User: The target is the nickel-type superoxide dismutase maturation protease from Actinomycetes: MISDNTSSGPTPAGATGLPTRWVSARVTGPSMFPTVRHGDRLLVARVRPGDPVRTGEVVLARFPSRPELLVVKRVRRAVPGGHWVEGDNPLVTDDSRAFGPAVVLGRVVCRAWPRPGRLRSALASPG

The starting binder is this nanobody: DVQLQASGGGSVQAGGSLRLSCVASQNITIFNELGWYRQVPGSQRERVALIARTVELIAGSVEGRFTISRDNAKNSIYLQMNNLKPEDSAVYYCRAFGRRAYWGQGTQVTVSS

A model of the two together, with the target as the first chain:
């Protein structure tokens, strides 16, 4: 993880996850299609160190190998160093397959807009 | 080195609007994250809004009221703040992050009831 402690700023969010308890996330790009489409707004709850993260959850995460990337992906399994995450779109593999384990920062609770509701389970995805 | 200049703060009544601007000394497309943070004295600086490559984040406390945007031609990022509340009073800082973080100086927002 790249920390911003080389600047005069406060403690980086990566030490404890997201700095706020709730965020709204608008996704751009196709990696979670069809579960999450470009432009969908998601409600994301902070995941603190020690919070359980389950297989099949959709999460906001970073990769230690590419700490500048914030992504929304699905948890496939726990692994040493974090969680293996993959997009639901089989045509997009810019996830743990390219970058290794991810550190989970938040859990997607639901889509808030344009069609409010729970996200599809991993078994419901098209692939 | 990257310099960020934040502006647009001021005093408004509750329910009012302000637009914050932050101009970078370099092309902002080189950064992976552009964001706005705020701080009340005695508290930790909190992220209000962020543009990243595949996601934009808005803090829950300002969702529906604040919008982050960018103008690459002007090397600028903006925070449109609508329906302001007294609890939004803070110093607002812009931030650009790539290999390291760069911070603006801050601009004071004061919302009176």
């Amino acid at each position: 993880m790249i920390s911003d402690n080389t600047s005069s700023g406060p403690t980086p969010a990566g030490a404890t996850g997201l700095p706020t308890r709730w965020v709204s996330a608008r996704v751009t790009g196709p990696s979670m299609f069809p579960t999450v489409r470009h432009g969908d707004r998601l409600l994301v709850a902070r995941v603190r160190p020690g919070d359980p993260v389950r297989t099949g959850e959709v999460v906001l995460a970073r990769f230690p190998s590419r700490p500048e990337l914030l992504v929304v992906k699905r948890v496939r399994r726990a692994v040493p160093g974090g969680h293996w995450v993959e997009g639901d779109n089989p045509l997009v593999t810019d996830d743990s397959r390219a970058f290794g384990p991810a550190v989970v920062l938040g859990r997607v609770v639901c889509r808030a807009w344009p069609r409010p509701g729970r996200l599809r389970s991993a078994l419901a995805s098209p692939g | 080195d990257v310099q960020l200049q934040a502006s647009g703060g001021g005093s408004v009544q509750a329910g009012g609007s302000l637009r914050l601007s932050c101009v970078a000394s370099q092309n902002i497309t080189i950064f992976n994250e552009l964001g706005w943070y705020r701080q009340v004295p005695g508290s930790q600086r909190e992220r209000v809004a962020l543009i990243a490559r595949t996601v934009e984040l808005i803090a829950g406390s300002v969702e529906g009221r604040f919008t982050i945007s960018r103008d690459n031609a002007k090397n600028s990022i903006y925070l449109q703040m609508n329906n302001l509340k007294p609890e939004d009073s803070a110093v607002y800082y812009c931030r650009a992050f790539g290999r390291r973080a760069y911070w603006g100086q801050g601009t004071q927002v004061t919302v009176s009831s």

How does it sit on the target?

Expert: All structures and binding changes here are computational predictions, not observations. Numbering runs sequentially along each chain, not by an antibody scheme.

The binder lies along a target strand, with its CDR2 residues Thr54, Glu56 and Ile58 and framework Gly60 making backbone-to-backbone hydrogen bonds to target Thr28, Arg26, Ser24 and Trp22, respectively. Between these, binder Val55 and Leu57 rest on a hydrophobic patch formed by target Ala25, Leu60 and Leu70. Binder Glu56 and Glu33 form salt bridges with target Arg26 and Arg62, while binder Asn32 and Phe97 lean on target Glu68. This design is the current lead until a variant beats it.

User: Is binding lost with Glu56→Pro in CDR2?

Expert: Yes, predicted binding declines sharply, and no reliable pose emerges. Glutamate holds target Arg26 through backbone hydrogen bonding, packing and a salt bridge. Proline has neither the charge nor a backbone NH, so it probably disrupts the strand pairing.

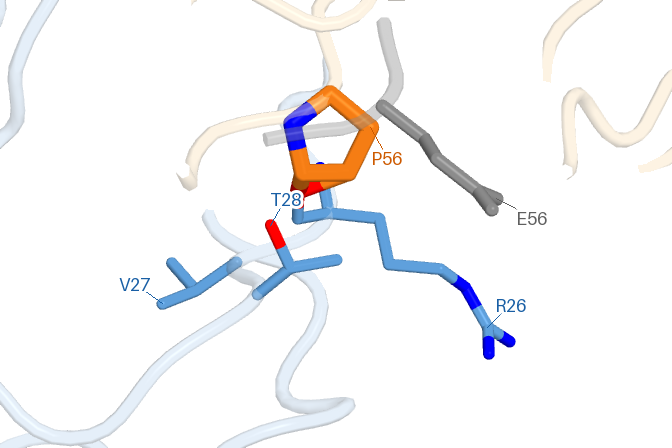
Glu56→Pro beside target Arg26, Val27 and Thr28, with the old side chain gray, the new one orange and target residues blue. These views use one predicted model apiece and draw its polar contacts as dashes; the discussion ignores those that don't recur across predictions.

User: Is the neighbouring Val55→Leu variant an upgrade or a downgrade?

Expert: Neither; it is a sideways move in the model. Valine contacts target Ala25 and Leu70. Leucine trades Ala25 for Leu60, Val71 and Val72 and adds a backbone hydrogen bond to target Thr28. The patch seems to accept either hydrophobic residue, and the lead keeps valine.

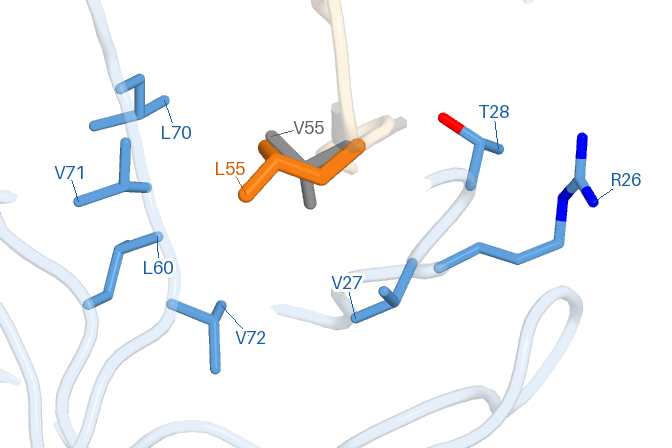
Val55→Leu with target Thr28, Leu60, Leu70, Val71 and Val72.

User: Would Glu33→Phe in CDR1 be a gain or a loss?

Expert: A large predicted loss, with no dependable placement of the binder. The salt bridge to target Arg62 is no longer possible, but the trouble may instead be fitting a bulky, nonpolar ring into charged surroundings.

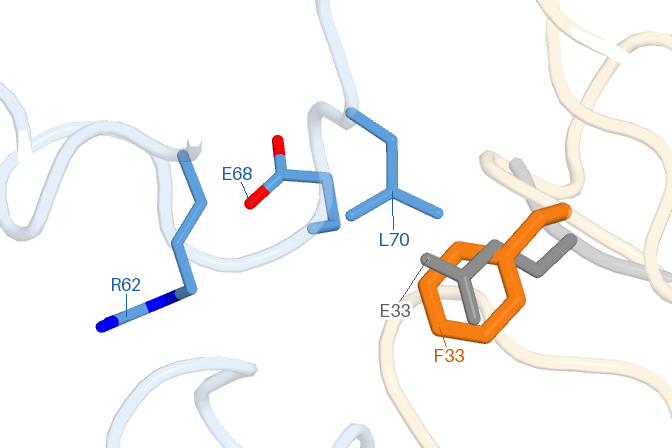
Glu33→Phe near target Arg62, Glu68 and Leu70.

User: How does binding shift, if at all, with Arg53→Tyr in CDR2?

Expert: It shifts far downward in the prediction, and the pose becomes uncertain. Arginine's hydrogen bond to target Thr28 involves backbone, so that contact hardly explains the result. A rigid ring may suit this spot less than a flexible, charged chain.

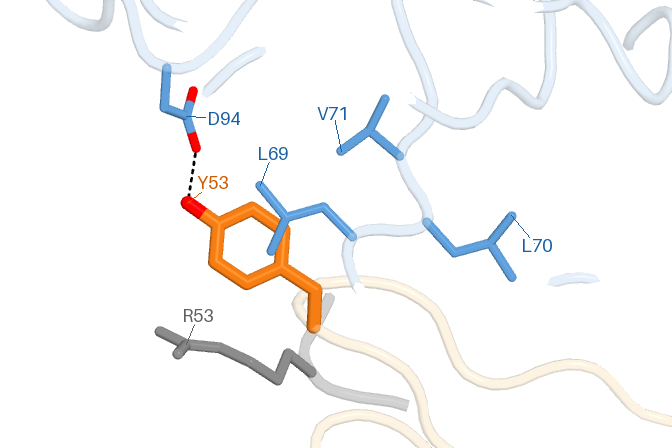
Arg53→Tyr near target Leu69, Leu70, Val71 and Asp94.

User: State whether Arg99→Ser in CDR3 is favourable or unfavourable.

Expert: Neither; it looks neutral in the model. Arginine only grazes target Ile2, and serine makes no lasting contact, so little seems to be at stake. The swap is not kept.

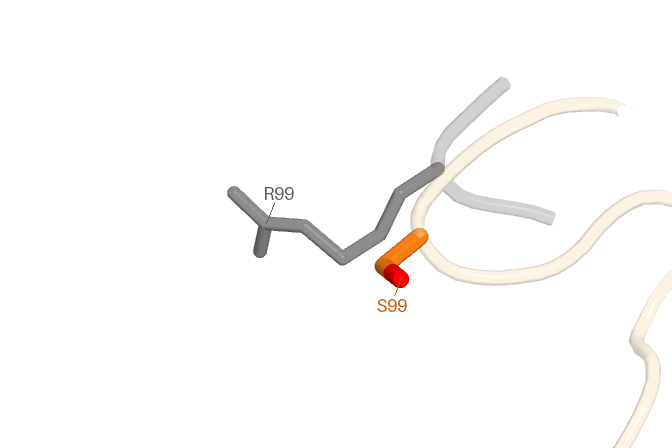
Arg99→Ser, with no target residue near enough to show.

User: Is binding lost with Ala59→Ser in CDR2?

Expert: No, predicted binding is preserved, and the lead stands. Alanine brushes target Trp22 and Val23. Serine does likewise and just reaches Thr20, while binder Glu63 gains contact with Trp22. Either small residue appears to fit.

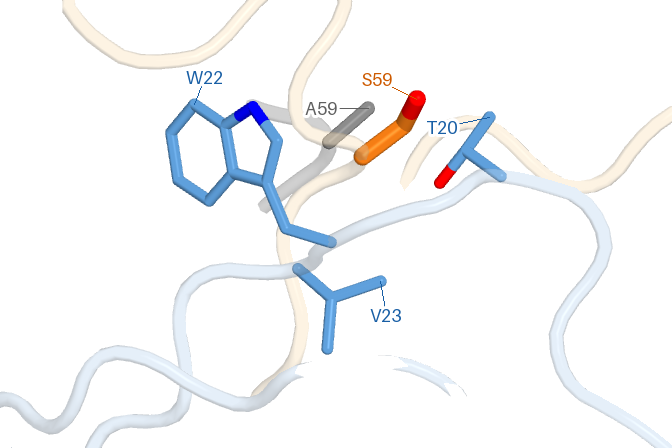
Ala59→Ser beside target Thr20, Trp22 and Val23.

User: Back at position 55, is Val55→Arg an upgrade or a downgrade?

Expert: A steep predicted downgrade, leaving no trustworthy pose. Valine sits against target Ala25 and Leu70, where leucine is also tolerated. Arginine would push a long, charged side chain into that greasy patch, probably at a heavy cost in lost hydration.

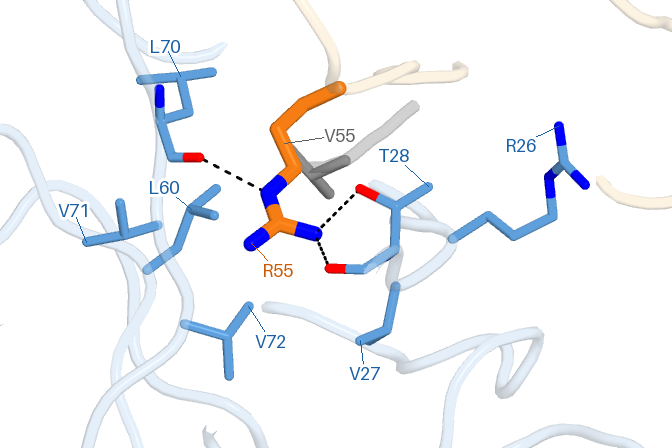
Val55→Arg among target Val27, Leu60, Leu70, Val71 and Val72.

User: Would Ala52→Gly in CDR2 be a gain or a loss?

Expert: Neither one, by the prediction. Alanine's methyl group touches target Leu70, and glycine gives that up, which suggests the contact is minor. The lead retains alanine.

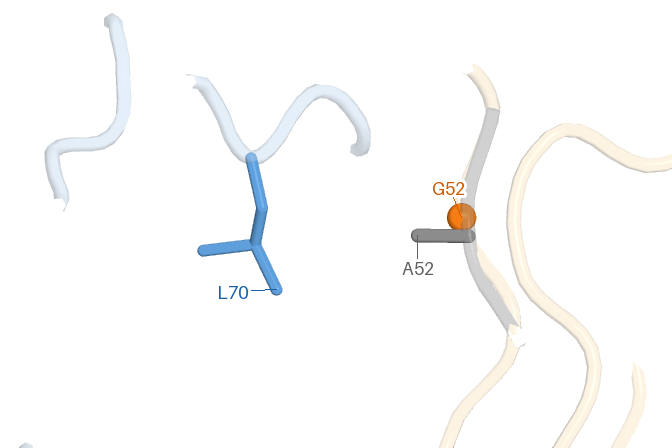
Ala52→Gly next to target Leu70.

User: How does binding shift with Arg95→Lys in CDR3?

Expert: Predicted binding hardly moves, so the lead is unchanged. Neither residue holds a persistent target contact, and the positive charge is conserved. The pose does adjust, bringing binder Glu63 against target Trp22.

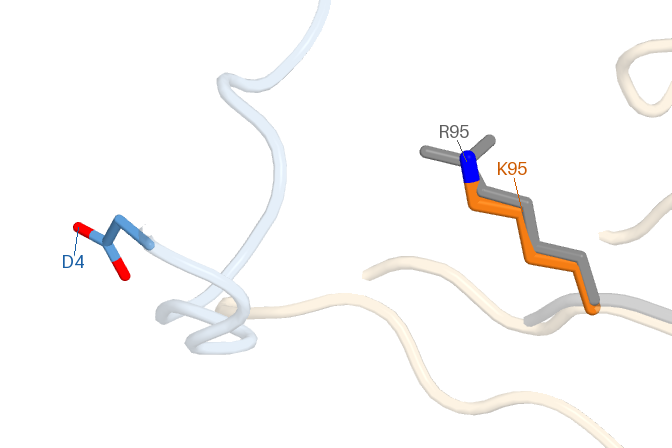
Arg95→Lys with target Asp4.

User: Is Leu57→Gly in CDR2 favourable or unfavourable?

Expert: Strongly unfavourable in the model, which finds no convincing pose. Leucine covers target Ala25, Leu60 and Leu70. Removing the side chain altogether probably leaves a hydrophobic gap and loosens the paired strand.

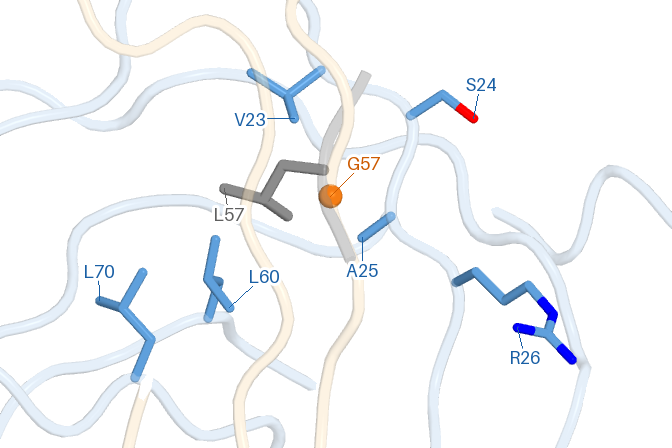
Leu57→Gly facing target Ala25, Leu60 and Leu70.

User: Is binding lost with Leu50→Tyr in CDR2?

Expert: Yes, predicted binding falls a long way. Leucine only skims target Leu70, whereas tyrosine presses against it and the pose moves. Binder Val55 exchanges target Ala25 for Val71, and binder Gly60 gains a backbone hydrogen bond to target Thr20. These contacts don't explain the drop, though the larger ring may crowd the interface.

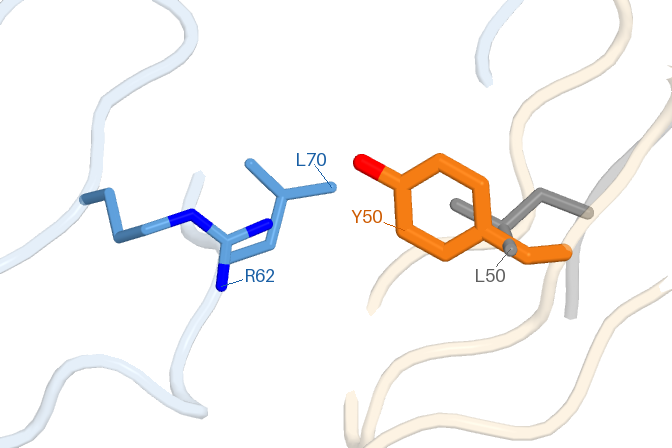
Leu50→Tyr near target Arg62 and Leu70.

User: Is the Leu57→Val variant an upgrade or a downgrade?

Expert: A predicted upgrade, and it becomes the current lead. Leucine's contacts with target Ala25, Leu60 and Leu70 give way to valine's with Val23. The binder resettles, its Leu50 now resting on target Leu70 and its Gly60 hydrogen bonding to target Thr20. Unlike glycine, valine keeps a hydrophobic side chain here, and its compact, beta-branched shape may suit the strand better than leucine's.

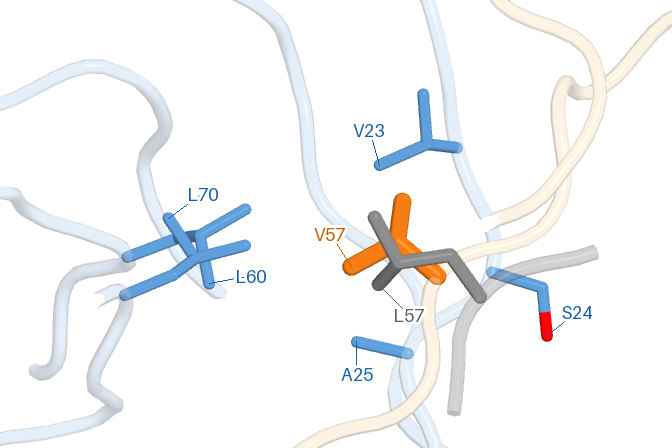
Leu57→Val with target Val23, Ala25, Leu60 and Leu70.

User: On that new lead, would Glu56→Gln be a gain or a loss?

Expert: A predicted loss. Glutamine keeps the backbone pairing with target Arg26, but the salt bridge and packing disappear and the pose shifts. Since the two side chains are similar in size, the negative charge is probably what matters.

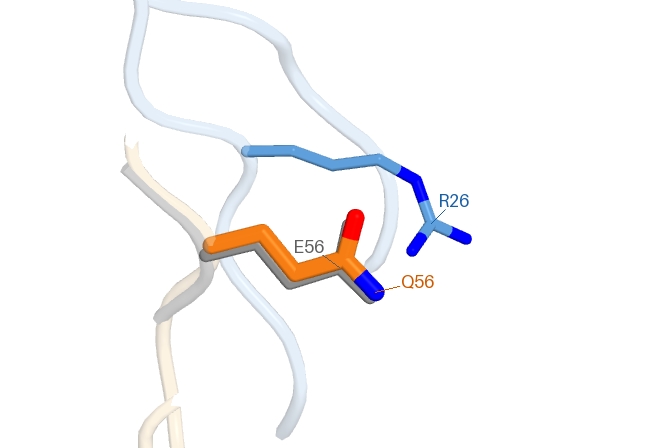
Glu56→Gln beside target Arg26.

User: How does binding shift with Glu33→Gln?

Expert: It shifts upward in the model, so Gln33 joins Val57 in the current lead. Instead of bridging to target Arg62, the residue now lies against target Glu68 and hydrogen bonds to its backbone. As the pose adjusts, binder Val55 reaches target Val72, and binder Arg47 is no longer close to the like-charged Arg62. A neutral amide plausibly suits the acidic Glu68 better. The salt bridge thus looks dispensable, which points to bulk or missing polarity as phenylalanine's problem.

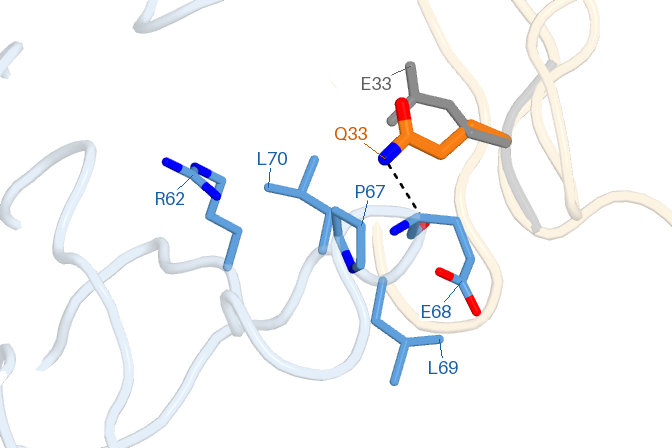
Glu33→Gln with target Arg62, Pro67, Glu68 and Leu70.

User: State whether Glu56→Arg is favourable or unfavourable.

Expert: Unfavourable, as predicted against the current lead. Backbone pairing with target Arg26 survives, but the salt bridge and packing go, and a positive side chain now neighbours another. In the altered pose, binder Ala59 meets target Pro19 while binder Val55 leaves target Val72. Again, an acid seems preferred here.

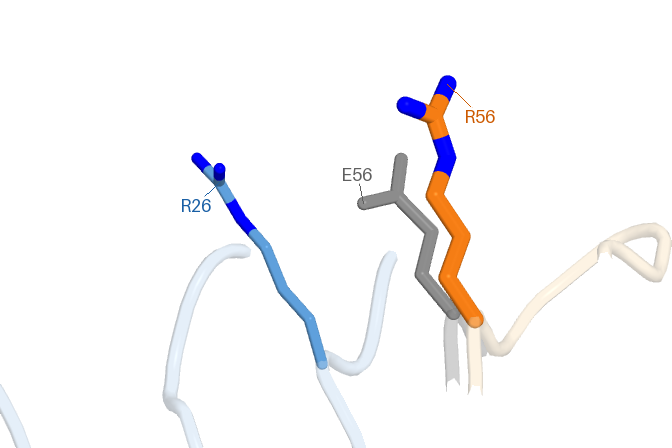
Glu56→Arg beside target Arg26.

User: Is binding lost with Gly98→Lys in CDR3?

Expert: Yes, predicted binding declines. Glycine lightly touches target Glu68, and lysine forms no stable contact despite its opposite charge. Binder Asn32, Leu50 and Val55 also lose their contacts with target Leu69, Leu70 and Val72, respectively. The loop may need glycine's flexibility or small size.

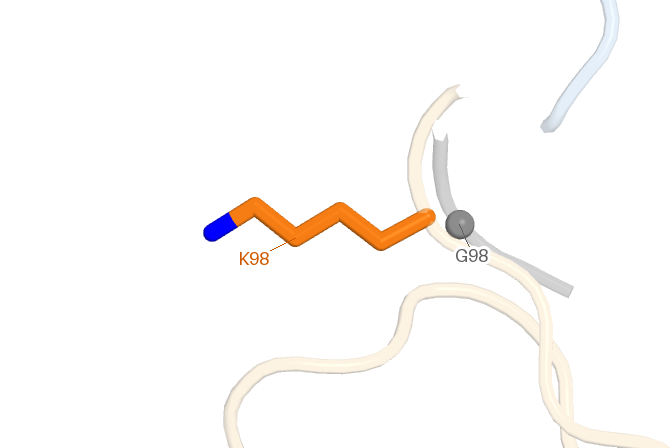
Gly98→Lys, with no target residue within drawing range.

User: Which design comes out best overall?

Expert: The one carrying Leu57→Val and Glu33→Gln, which is predicted to bind far better than the start and has a confidently modelled interface: DVQLQASGGGSVQAGGSLRLSCVASQNITIFNQLGWYRQVPGSQRERVALIARTVEVIAGSVEGRFTISRDNAKNSIYLQMNNLKPEDSAVYYCRAFGRRAYWGQGTQVTVSS

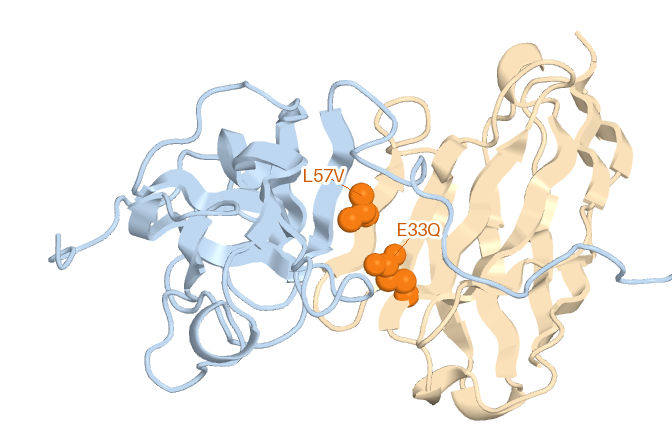
The final complex, with the target pale blue, the binder pale orange and the side chains changed from the start as orange spheres.

User: What does this target want from a binder?

Expert: The predictions favour a strand that pairs, through binder positions 54, 56, 58 and 60, with the target's backbone from Trp22 to Thr28. Position 56 does best as glutamate, facing target Arg26. Positions 55 and 57 need aliphatic side chains: valine or leucine at 55, and preferably valine at 57. In the final design, these two cover target Val23, Ala25, Leu60, Leu70 and Val72. Beside target Glu68, the predictions prefer neutral, polar glutamine at binder position 33, and they favour keeping Leu50, Arg53 and Gly98. The modest swaps at binder positions 52, 59, 95 and 99 make little difference.

The changes to avoid, according to the model, are proline or loss of the acid at 56, arginine at 55, glycine at 57, lysine at 98, and the aromatic rings tried at 33, 50 and 53.